Side-chain swaps in a nanobody modelled against a DUF952 domain-containing protein

The target is a DUF952 domain-containing protein, with the sequence: MIFHITRMEEWEKATQEGMYTSQHLEKEGFIHCADPHQIIKVANSLFQNQTGLAILAIDPTQVSAEIKYEDLYNVGEDFPHIYGPLNIEAVICVSTFGPENDGTFRLPTRMKELLRD

The starting nanobody, numbered sequentially like the target, is: QVQLQESGGGLVQAGGSLTLSCAVSGLTYYLGAMGWFRQAPGKEREFVAAITIAHSRTYYTDSVKGRFTISRDNAKNTVFLQMNSLKPEDTAVYYCAAMKLYPRGDYDDESSYDYWGQGTQVTVSS

Co-folded model of the target and the binder:
């Protein structure tokens, strides 16, 4: 299972259109995702204090586009990248994703439960 | 904190060349792009060039295409601006800027950039 952070309005648009694309896909050619152990570090580094976000839990076996694990940013970790639009059927859980009172993020309880299984 | 430090500015005659560099320090592991902006006296700051970290895609404002080249050091978060065929109109303070991996706008939009250097003066004499 891999995760992607986006704006809730972008996710809502995707459900109406049947496919998720992002501004990053259009400009960079891929959708940036994260493994479970990476996602909260990403959220706290890149999205601190931001509201209006959604977190997507994605079944990588159901993604139609190619997934590559790459360290394109020279951080010493490979990240899953989806090289194409994300088919909606691969998204198995969606939650609102907001910072805690201290401005940091935690994984939603529903998604923690998915990881235990 | 991410910190940006420009260098390489100075005085040059029209038709000459200059290389600007920008060193990035601090915790920079989630940058998506770096760019250059410039501000001439009495004018608004304007976009010059940008380069993406992932695949080194480049973007230029029309007035510098073919004359300026943005590049980066693959081993470090250092970006360069090679400025050739300089004109008096290129006289400005040049600012290095960086945006987070998930940009909120376009590469030519200064509001998309989260981190800024202090600027370096480039003066092109006629």
């Amino acid at each position: 299972m891999i995760f992607h952070i986006t704006r809730m309005e972008e996710w809502e648009k995707a459900t109406q259109e049947g496919m998720y694309t992002s501004q990053h896909l259009e400009k960079e050619g891929f959708i940036h995702c994260a493994d479970p152990h990476q996602i909260i570090k990403v959220a706290n580094s890149l999205f601190q204090n931001q509201t209006g976000l959604a977190i997507l839990a994605i079944d990588p076996t159901q993604v139609s586009a190619e997934i590559k694990y790459e360290d394109l940013y020279n951080v010493g970790e490979d990240f899953p990248h989806i090289y194409g639009p994300l088919n909606i059927e691969a998204v198995i859980c969606v939650s609102t994703f907001g910072p805690e009172n201290d401005g940091t993020f935690r994984l939603p309880t529903r998604m923690k439960e998915l990881l235990r299984d | 904190q991410v910190q940006l430090q420009e260098s390489g500015g100075g005085l040059v005659q029209a038709g000459g060349s200059l290389t600007l560099s920008c060193a990035v320090s601090g915790l920079t592991y989630y940058l998506g792009a770096m760019g250059w902006f410039r501000q001439a006296p009495g004018k608004e700051r304007e976009f010059v060039a940008a380069i993406t970290i992932a695949h080194s895609r480049t973007y230029y404002t029309d007035s510098v295409k073919g004359r300026f080249t943005i590049s980066r050091d693959n081993a470090k978060n250092t970006v360069f601006l090679q400025m050739n065929s300089l004109k008096p109109e290129d006289t400005a303070v040049y600012y290095c800027a960086a945006m987070k991996l998930y940009p909120r706008g376009d590469y030519d939009d200064e509001s998309s950039y989260d981190y800024w250097g202090q600027g370096t003066q480039v003066t092109v004499s006629s």

Nothing here comes from experiment: every structure and every effect on binding is a prediction.

Candidate 1 makes the swaps Gly32Arg/Ile53Leu in CDR1 and CDR2 of the starting nanobody. This first incumbent has no reliable placement on the target, so neither old residue has a known partner. By the model, the candidate is less likely to bind. It too lacks a dependable pose, leaving the drop unexplained.

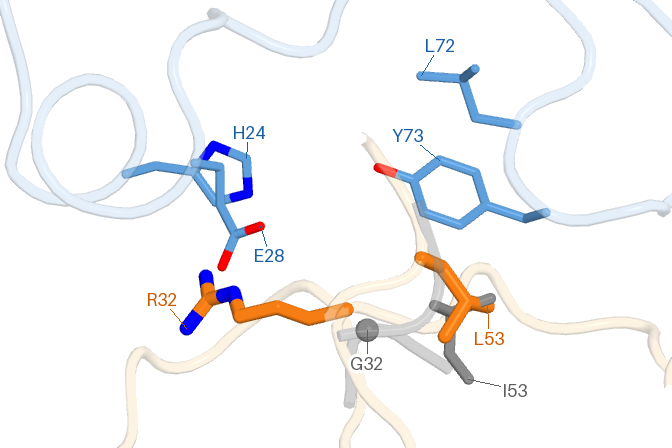
Ile53Leu and Gly32Arg are shown with target His24, Glu28, Leu72 and Tyr73, with old side chains in gray, new ones in orange and target residues in blue. Dashes in these pictures mark polar contacts in a single prediction; only those that persist from model to model count as bonds in the text.

Candidate 2, Tyr29Ala/Tyr102Leu/Arg104Gly, trims a CDR1 side chain and two in CDR3, again with no contacts to go on. The predicted chance of binding stays about the same, and the incumbent is kept. Removing this bulk is not enough to settle the nanobody on the target.

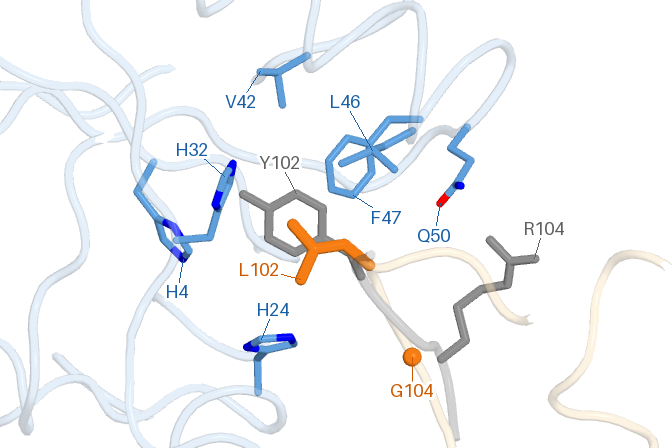
Tyr102Leu and Arg104Gly appear with target His32, Leu46, Phe47 and Gln50.

Candidate 3, Tyr29His/Tyr30Thr/Gly105Asn/Tyr107Glu, puts polar residues at CDR1 and CDR3 positions that have no established partners. The model considers it less likely to bind. Giving up aromatic surface could be costly, but no trustworthy pose emerges to support that reading.

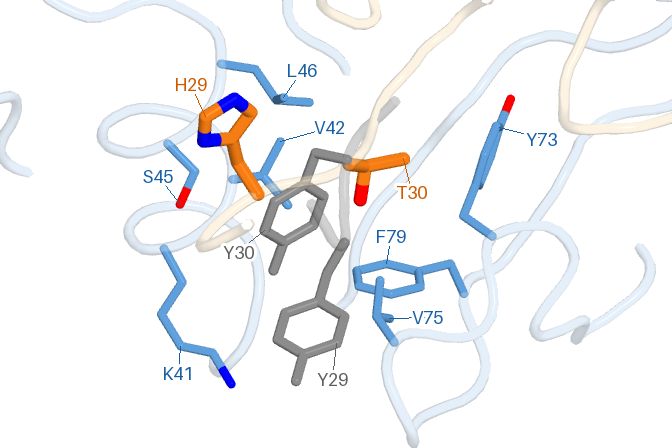
Tyr30Thr and Tyr29His are drawn with target Val42, Leu46, Tyr73 and Phe79.

Candidate 4, Tyr29Ala/Tyr30Trp/Leu101Ala, enlarges one CDR1 ring while shortening its neighbour and a CDR3 residue, all in the still unplaced starting design. It is far more likely to bind, by the model, and becomes the incumbent. A defined pose now appears. Binder Trp30 lies against target Val42, Ser45, Leu46, Val75 and Phe79, and its backbone hydrogen-bonds to that of target Tyr73. Binder Ala101 rests on Tyr73, while Ala29 only grazes the target's Tyr73 and Asn74. The broad indole plausibly anchors the nanobody in a largely nonpolar patch between a helix and a strand, with the alanines leaving room, although no swap is isolated.

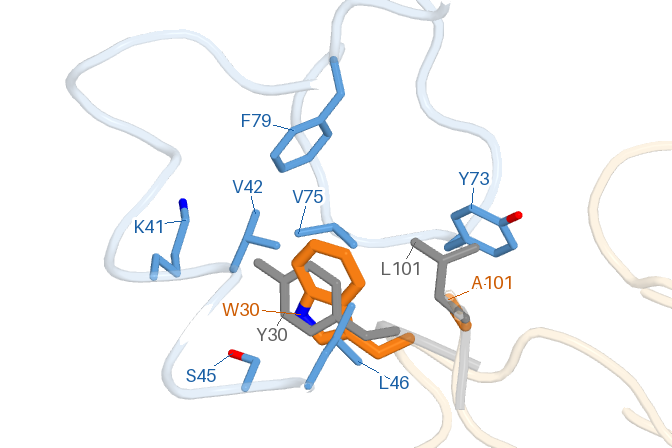
Tyr30Trp and Leu101Ala are shown with target Val42, Ser45, Leu46, Tyr73, Val75 and Phe79.

Candidate 5 is Leu31Asp/Ala54Gly/Arg57Lys. In the incumbent, Leu31 brushes target Tyr73, and Ala54 of CDR2 nestles against target Phe30, Leu72 and Tyr73. Binder Arg57 lies along target Lys27 and Glu28 and hydrogen-bonds to their backbone. Binding becomes far less likely in the model, and the pose is no longer dependable. Glycine removes a well-placed methyl group, lysine cannot spread hydrogen bonds as arginine does, and aspartate brings charge near an aromatic ring. Any of these could be responsible.

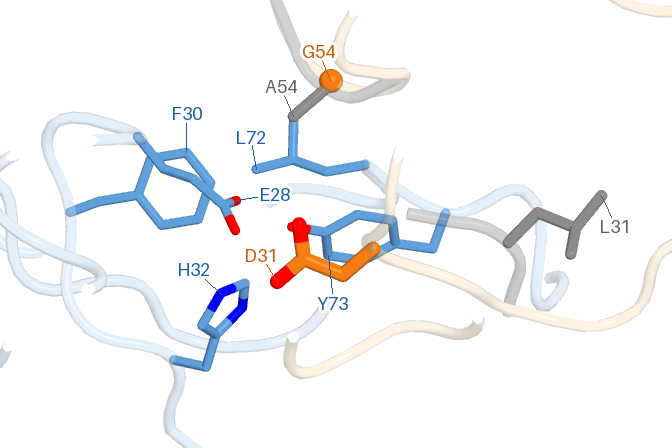
Leu31Asp and Ala54Gly, laid onto the earlier design's pose, appear with target Phe30, Leu72 and Tyr73.

Candidate 6, Trp30Tyr/Pro103Asn/Arg104Thr, replaces the indole in the nonpolar patch, a proline resting on target His24, and an arginine that skims target Gln50. The model rates it far less likely to bind. Binder Tyr30 covers the same patch but lacks the backbone bond to target Tyr73, and binder Arg57 and Tyr59 lose their bonds to the backbone of target Glu28 and Lys27, respectively. New hydrogen bonds form, including binder Asn103 to target Lys27 and binder Thr104 to target Gln23. The nanobody appears to shift, gaining polar contacts that do not repay those it loses.

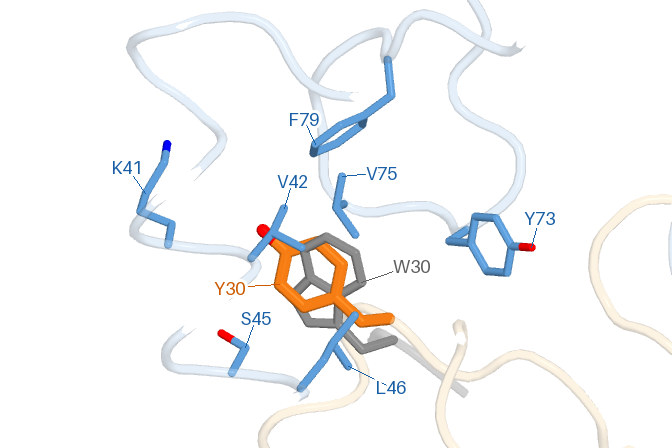
Trp30Tyr is drawn with target Val42, Leu46, Tyr73, Val75 and Phe79.

Candidate 7 carries Met99Lys/Arg104Gly in CDR3, where Met99 has no lasting target contact and Arg104 only just reaches target Gln50. This design is more likely to bind, by the model, and takes over as incumbent. Neither new residue holds a steady contact. Elsewhere, binder Trp30 adds packing on target His32 and Tyr73, binder Pro103 gains target Phe47, and binder Tyr102 leaves target His32 and Val42. The benefit seems indirect, perhaps a resettling of CDR3. Arg104Gly was also in candidate 2, so any help it gives may require an established pose.

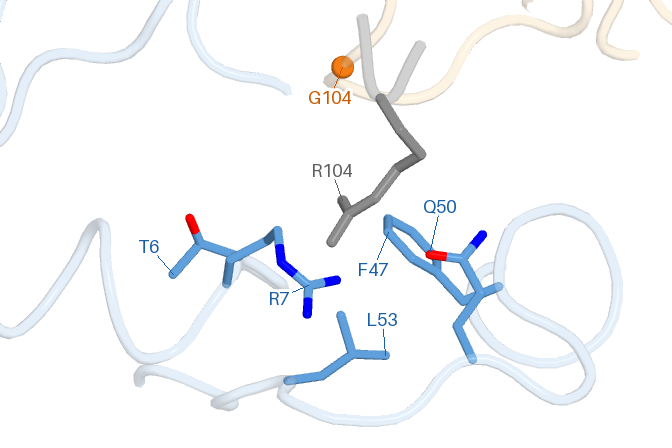
Arg104Gly is shown with target Phe47 and Gln50.

Candidate 8, Ala29Tyr/Trp30Tyr/Ala101Leu, restores the starting residues at three positions. The incumbent's Ala29 skims target Tyr73 through Val75, its Trp30 fills the nonpolar patch, and its Ala101 sits on target Tyr73. The modelled likelihood of binding falls sharply, and no reliable pose remains. The swaps from candidate 4 therefore still matter as a group, even with Lys99 and Gly104 present.

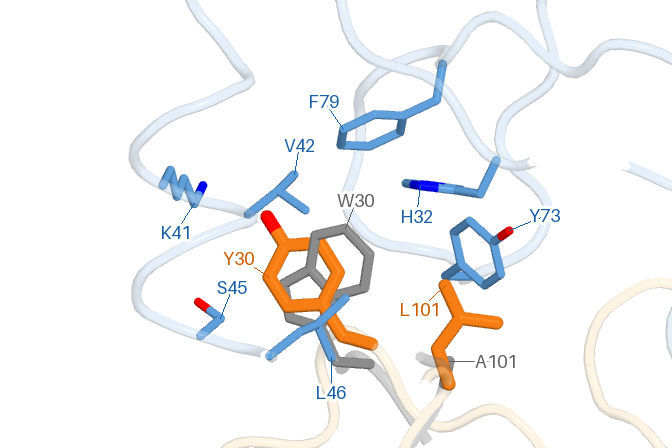
Trp30Tyr and Ala101Leu appear with target His32, Val42, Leu46, Tyr73 and Phe79.

In candidate 9, Ala29Phe/Tyr102Glu/Ser112Ala, the swaps affect the lightly touching Ala29, a CDR3 tyrosine lying on target Leu46 and Phe47, and a serine with no steady partner. By the model, it is much less likely to bind. Binder Phe29 reaches target Val75, and binder Glu102 keeps target Phe47 and hydrogen-bonds to target Gln50, but gives up Leu46. Binder Trp30 also slips off target His32 and Tyr73. A carboxylate is probably a poor match for this greasy surface, and the ring at 29 may disturb the adjacent indole.

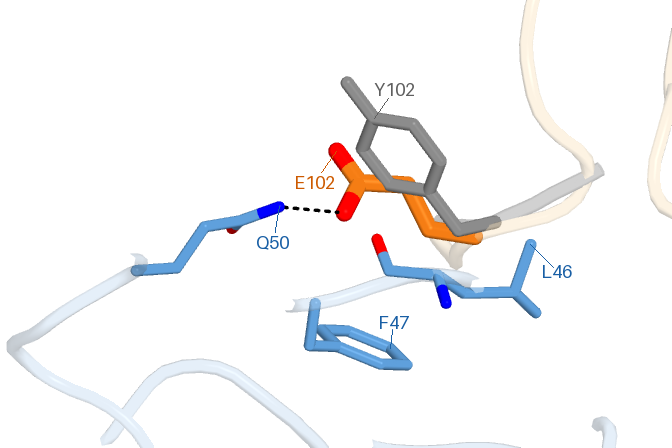
Tyr102Glu is drawn with target Leu46, Phe47 and Gln50.

Candidate 10, Ala29Tyr/Trp30Tyr/Lys99Leu/Gly104Glu, changes the CDR1 pair at the nonpolar patch along with two CDR3 residues that lack steady contacts. It comes out far less likely to bind, and the model cannot place it with confidence. Since binder Ala101 is retained, that alanine evidently cannot hold the pose against these swaps. The tyrosine pair shared with candidate 8 is the likeliest cause, though the CDR3 changes may contribute.

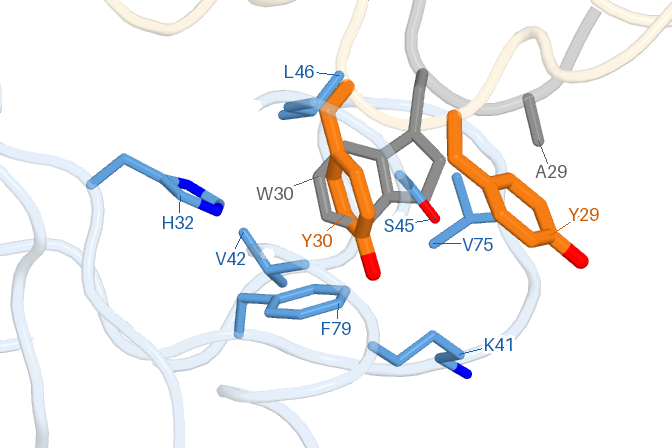
Trp30Tyr and Ala29Tyr are shown with target His32, Val42, Leu46, Val75 and Phe79.

Candidate 11 is Trp30Tyr/His55Gly/Lys99Gln/Tyr102Ala. Besides the indole and the noncontacting Lys99, it replaces binder His55, which lies on target Phe30 and hydrogen-bonds to target Tyr83, and binder Tyr102, which covers target Leu46 and Phe47. The model finds binding far less likely and offers no settled pose. Shrinking rings in all three CDRs at once probably strips away too much contact surface, but the cost of each is unknown.

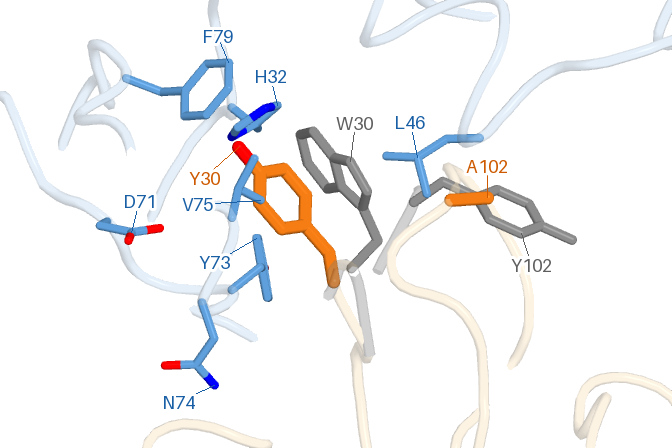
Trp30Tyr and Tyr102Ala, laid onto the earlier design's pose, appear with target His32, Leu46, Tyr73 and Phe79.

Candidate 12, Ala29Pro/Tyr102Glu, alters the alanine at the edge of target Tyr73 through Val75 and the tyrosine over target Leu46 and Phe47. Its modelled prospects of binding are much poorer. Binder Pro29 only grazes target Leu46, and binder Glu102 makes faint contact with target His24, His32 and Phe47. Binder Trp30 loses its backbone bond to target Tyr73, a loss apparently not offset by new contacts from binder Ile53 and Gly105. Proline may constrain the backbone next to that bond, while glutamate again fails to cover Leu46.

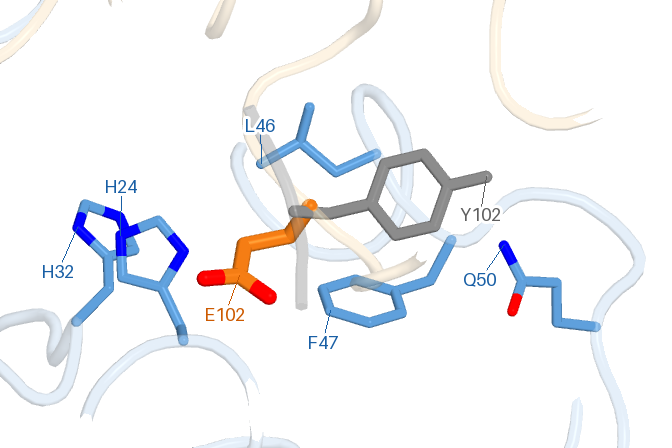
Tyr102Glu is drawn with target His24, His32, Leu46 and Phe47.

Candidate 13, Tyr59Phe/Tyr107Arg, concerns the polar side of the interface. Binder Tyr59 hydrogen-bonds to the backbone of target Lys27, while binder Tyr107 lies on target Lys27 and Glu28 and hydrogen-bonds to the latter. The pair of swaps leaves the nanobody far less likely to bind, by the model. Binder Phe59, lacking the hydroxyl, has no steady contact. Binder Arg107 bonds to the Lys27 backbone but forms no salt bridge with Glu28, and binder Arg57 stops packing on that glutamate. Although binder Tyr102 gains contact with target His32, the tyrosines' mix of flat ring and hydroxyl seems better suited to these helical residues.

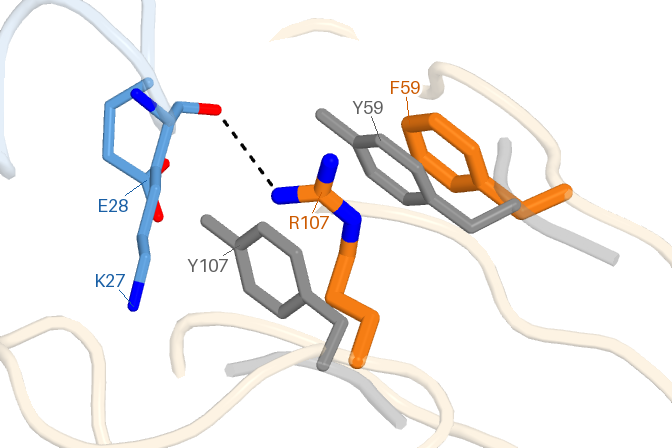
Tyr107Arg and Tyr59Phe are shown with target Lys27 and Glu28.

Candidate 14 combines Arg57Lys/Tyr102Ser/Gly105Gln/Tyr107Leu. The incumbent's Arg57 and Tyr107 grip target Lys27 and Glu28, its Gly105 brushes Lys27, and its Tyr102 lies on target Leu46 and Phe47. Binding is predicted to be far less likely, and the placement becomes uncertain. The polar grip and the nonpolar packing are probably weakened together, so no single swap can be blamed.

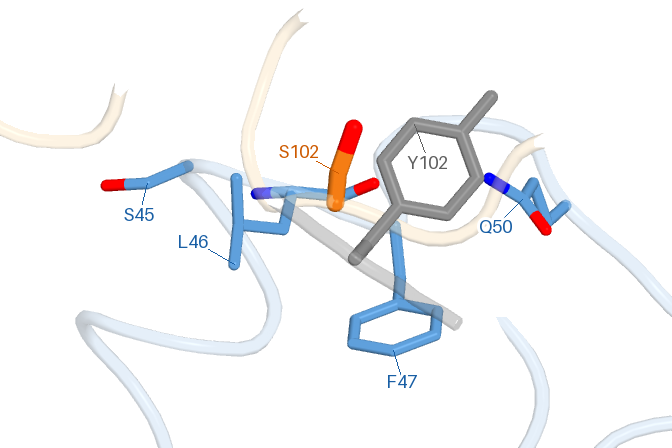
Tyr102Ser, laid onto the earlier design's pose, appears with target Leu46, Phe47 and Gln50.

Candidate 15 is Leu31Ile/Ile53Thr/Tyr102Leu/Ser112Ala. Binder Leu31 grazes target Tyr73, Ile53 grazes target Leu72 and Asn74, Tyr102 rests on target Leu46 and Phe47, and Ser112 has no steady partner. The model judges it more likely to bind, making it the incumbent. Binder Leu102 keeps both of the tyrosine's partners and adds target His32 and Tyr73, while binder Thr53 now packs on Tyr73. Binder Ile31 and Ala112 contribute no new contacts. Binder Pro103 moves from target Phe47 to Leu46, and binder Trp30 leaves target Ser45. A compact, branched hydrocarbon at 102 plausibly fits better among these rings, though Thr53 may share the credit. The same leucine brought no apparent gain in candidate 2, which lacked Trp30 and Ala101.

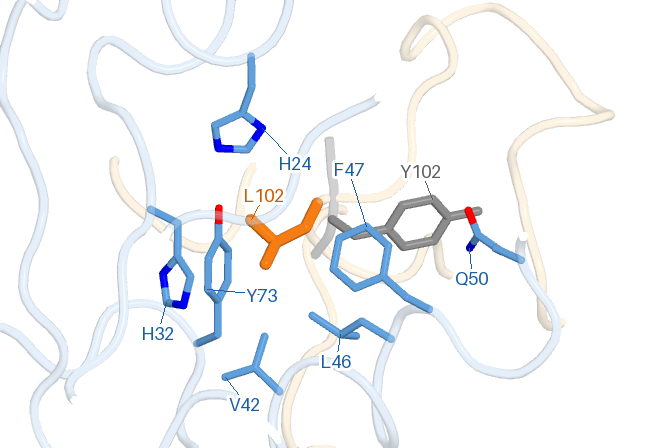
Tyr102Leu is drawn with target His32, Leu46, Phe47 and Tyr73.

Candidate 16 is Ala29Leu/Thr53Glu/Tyr59Met/Ala101Val. The incumbent's Ala29 skims target Tyr73 through Val75, its Thr53 and Ala101 both lie on target Tyr73, and its Tyr59 bonds to the backbone of target Lys27. The result is far less likely to bind, by the model. Binder Leu29 reaches target Val75, Glu53 stays on target Tyr73, and Val101 adds target Leu46. However, binder Met59 holds no steady contact, and binder Trp30 loses target His32 and Tyr73 while regaining Ser45. As in candidate 9, extra bulk near the indole may displace it, and the missing hydroxyl at 59 echoes candidate 13.

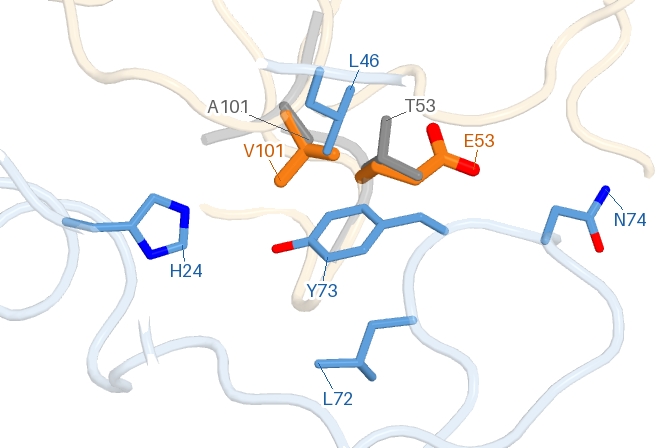
Ala101Val and Thr53Glu are shown with target Leu46, Leu72, Tyr73 and Asn74.

The best design overall is candidate 15, which also carries the swaps of candidates 4 and 7. It has a confidently modelled interface and is predicted to be far more likely to bind than the starting nanobody. Its sequence is: QVQLQESGGGLVQAGGSLTLSCAVSGLTAWIGAMGWFRQAPGKEREFVAAITTAHSRTYYTDSVKGRFTISRDNAKNTVFLQMNSLKPEDTAVYYCAAKKALPGGDYDDESAYDYWGQGTQVTVSS

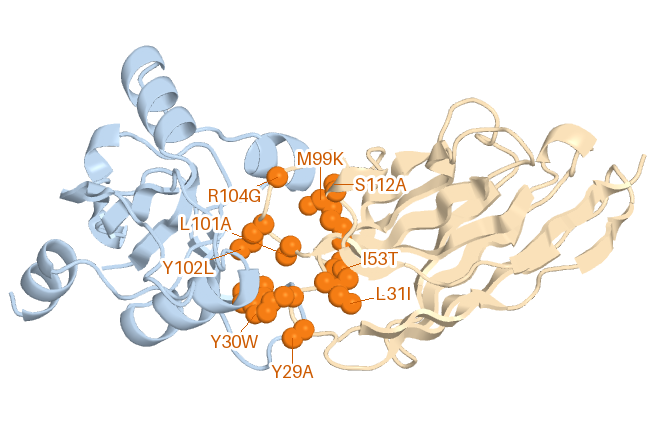
The whole final complex is shown with the target in pale blue, the binder in pale orange and the side chains that differ from the start as orange spheres.

Against this target, the predictions favor a nonpolar core with a polar flank, although every swap was assessed in combination with others. The core takes a large indole at binder position 30, spanning target His32, Val42, Leu46, Tyr73, Val75 and Phe79, with a backbone bond to Tyr73. Beside it, the model prefers leucine at binder position 102, against target Leu46 and Phe47, and small residues at 29, 53, 54 and 101 around target Tyr73. Binder Pro103 adds packing on target Leu46, and binder His55 pairs with target Phe30 and Tyr83.

On the flank, target Lys27 and Glu28 call for side chains that can hydrogen-bond: binder Arg57 and Tyr59 to their backbone, Tyr107 to the glutamate, and Asp106 in a salt bridge with the lysine. The predictions argue against tyrosine at binder position 30, bulk or proline at 29, anything larger than alanine at 101, acidic or very small residues at 102, and replacing the residues at 57, 59 and 107. New contacts tend not to pay in the model when they unseat Trp30 or break the nanobody's bonds to the target backbone.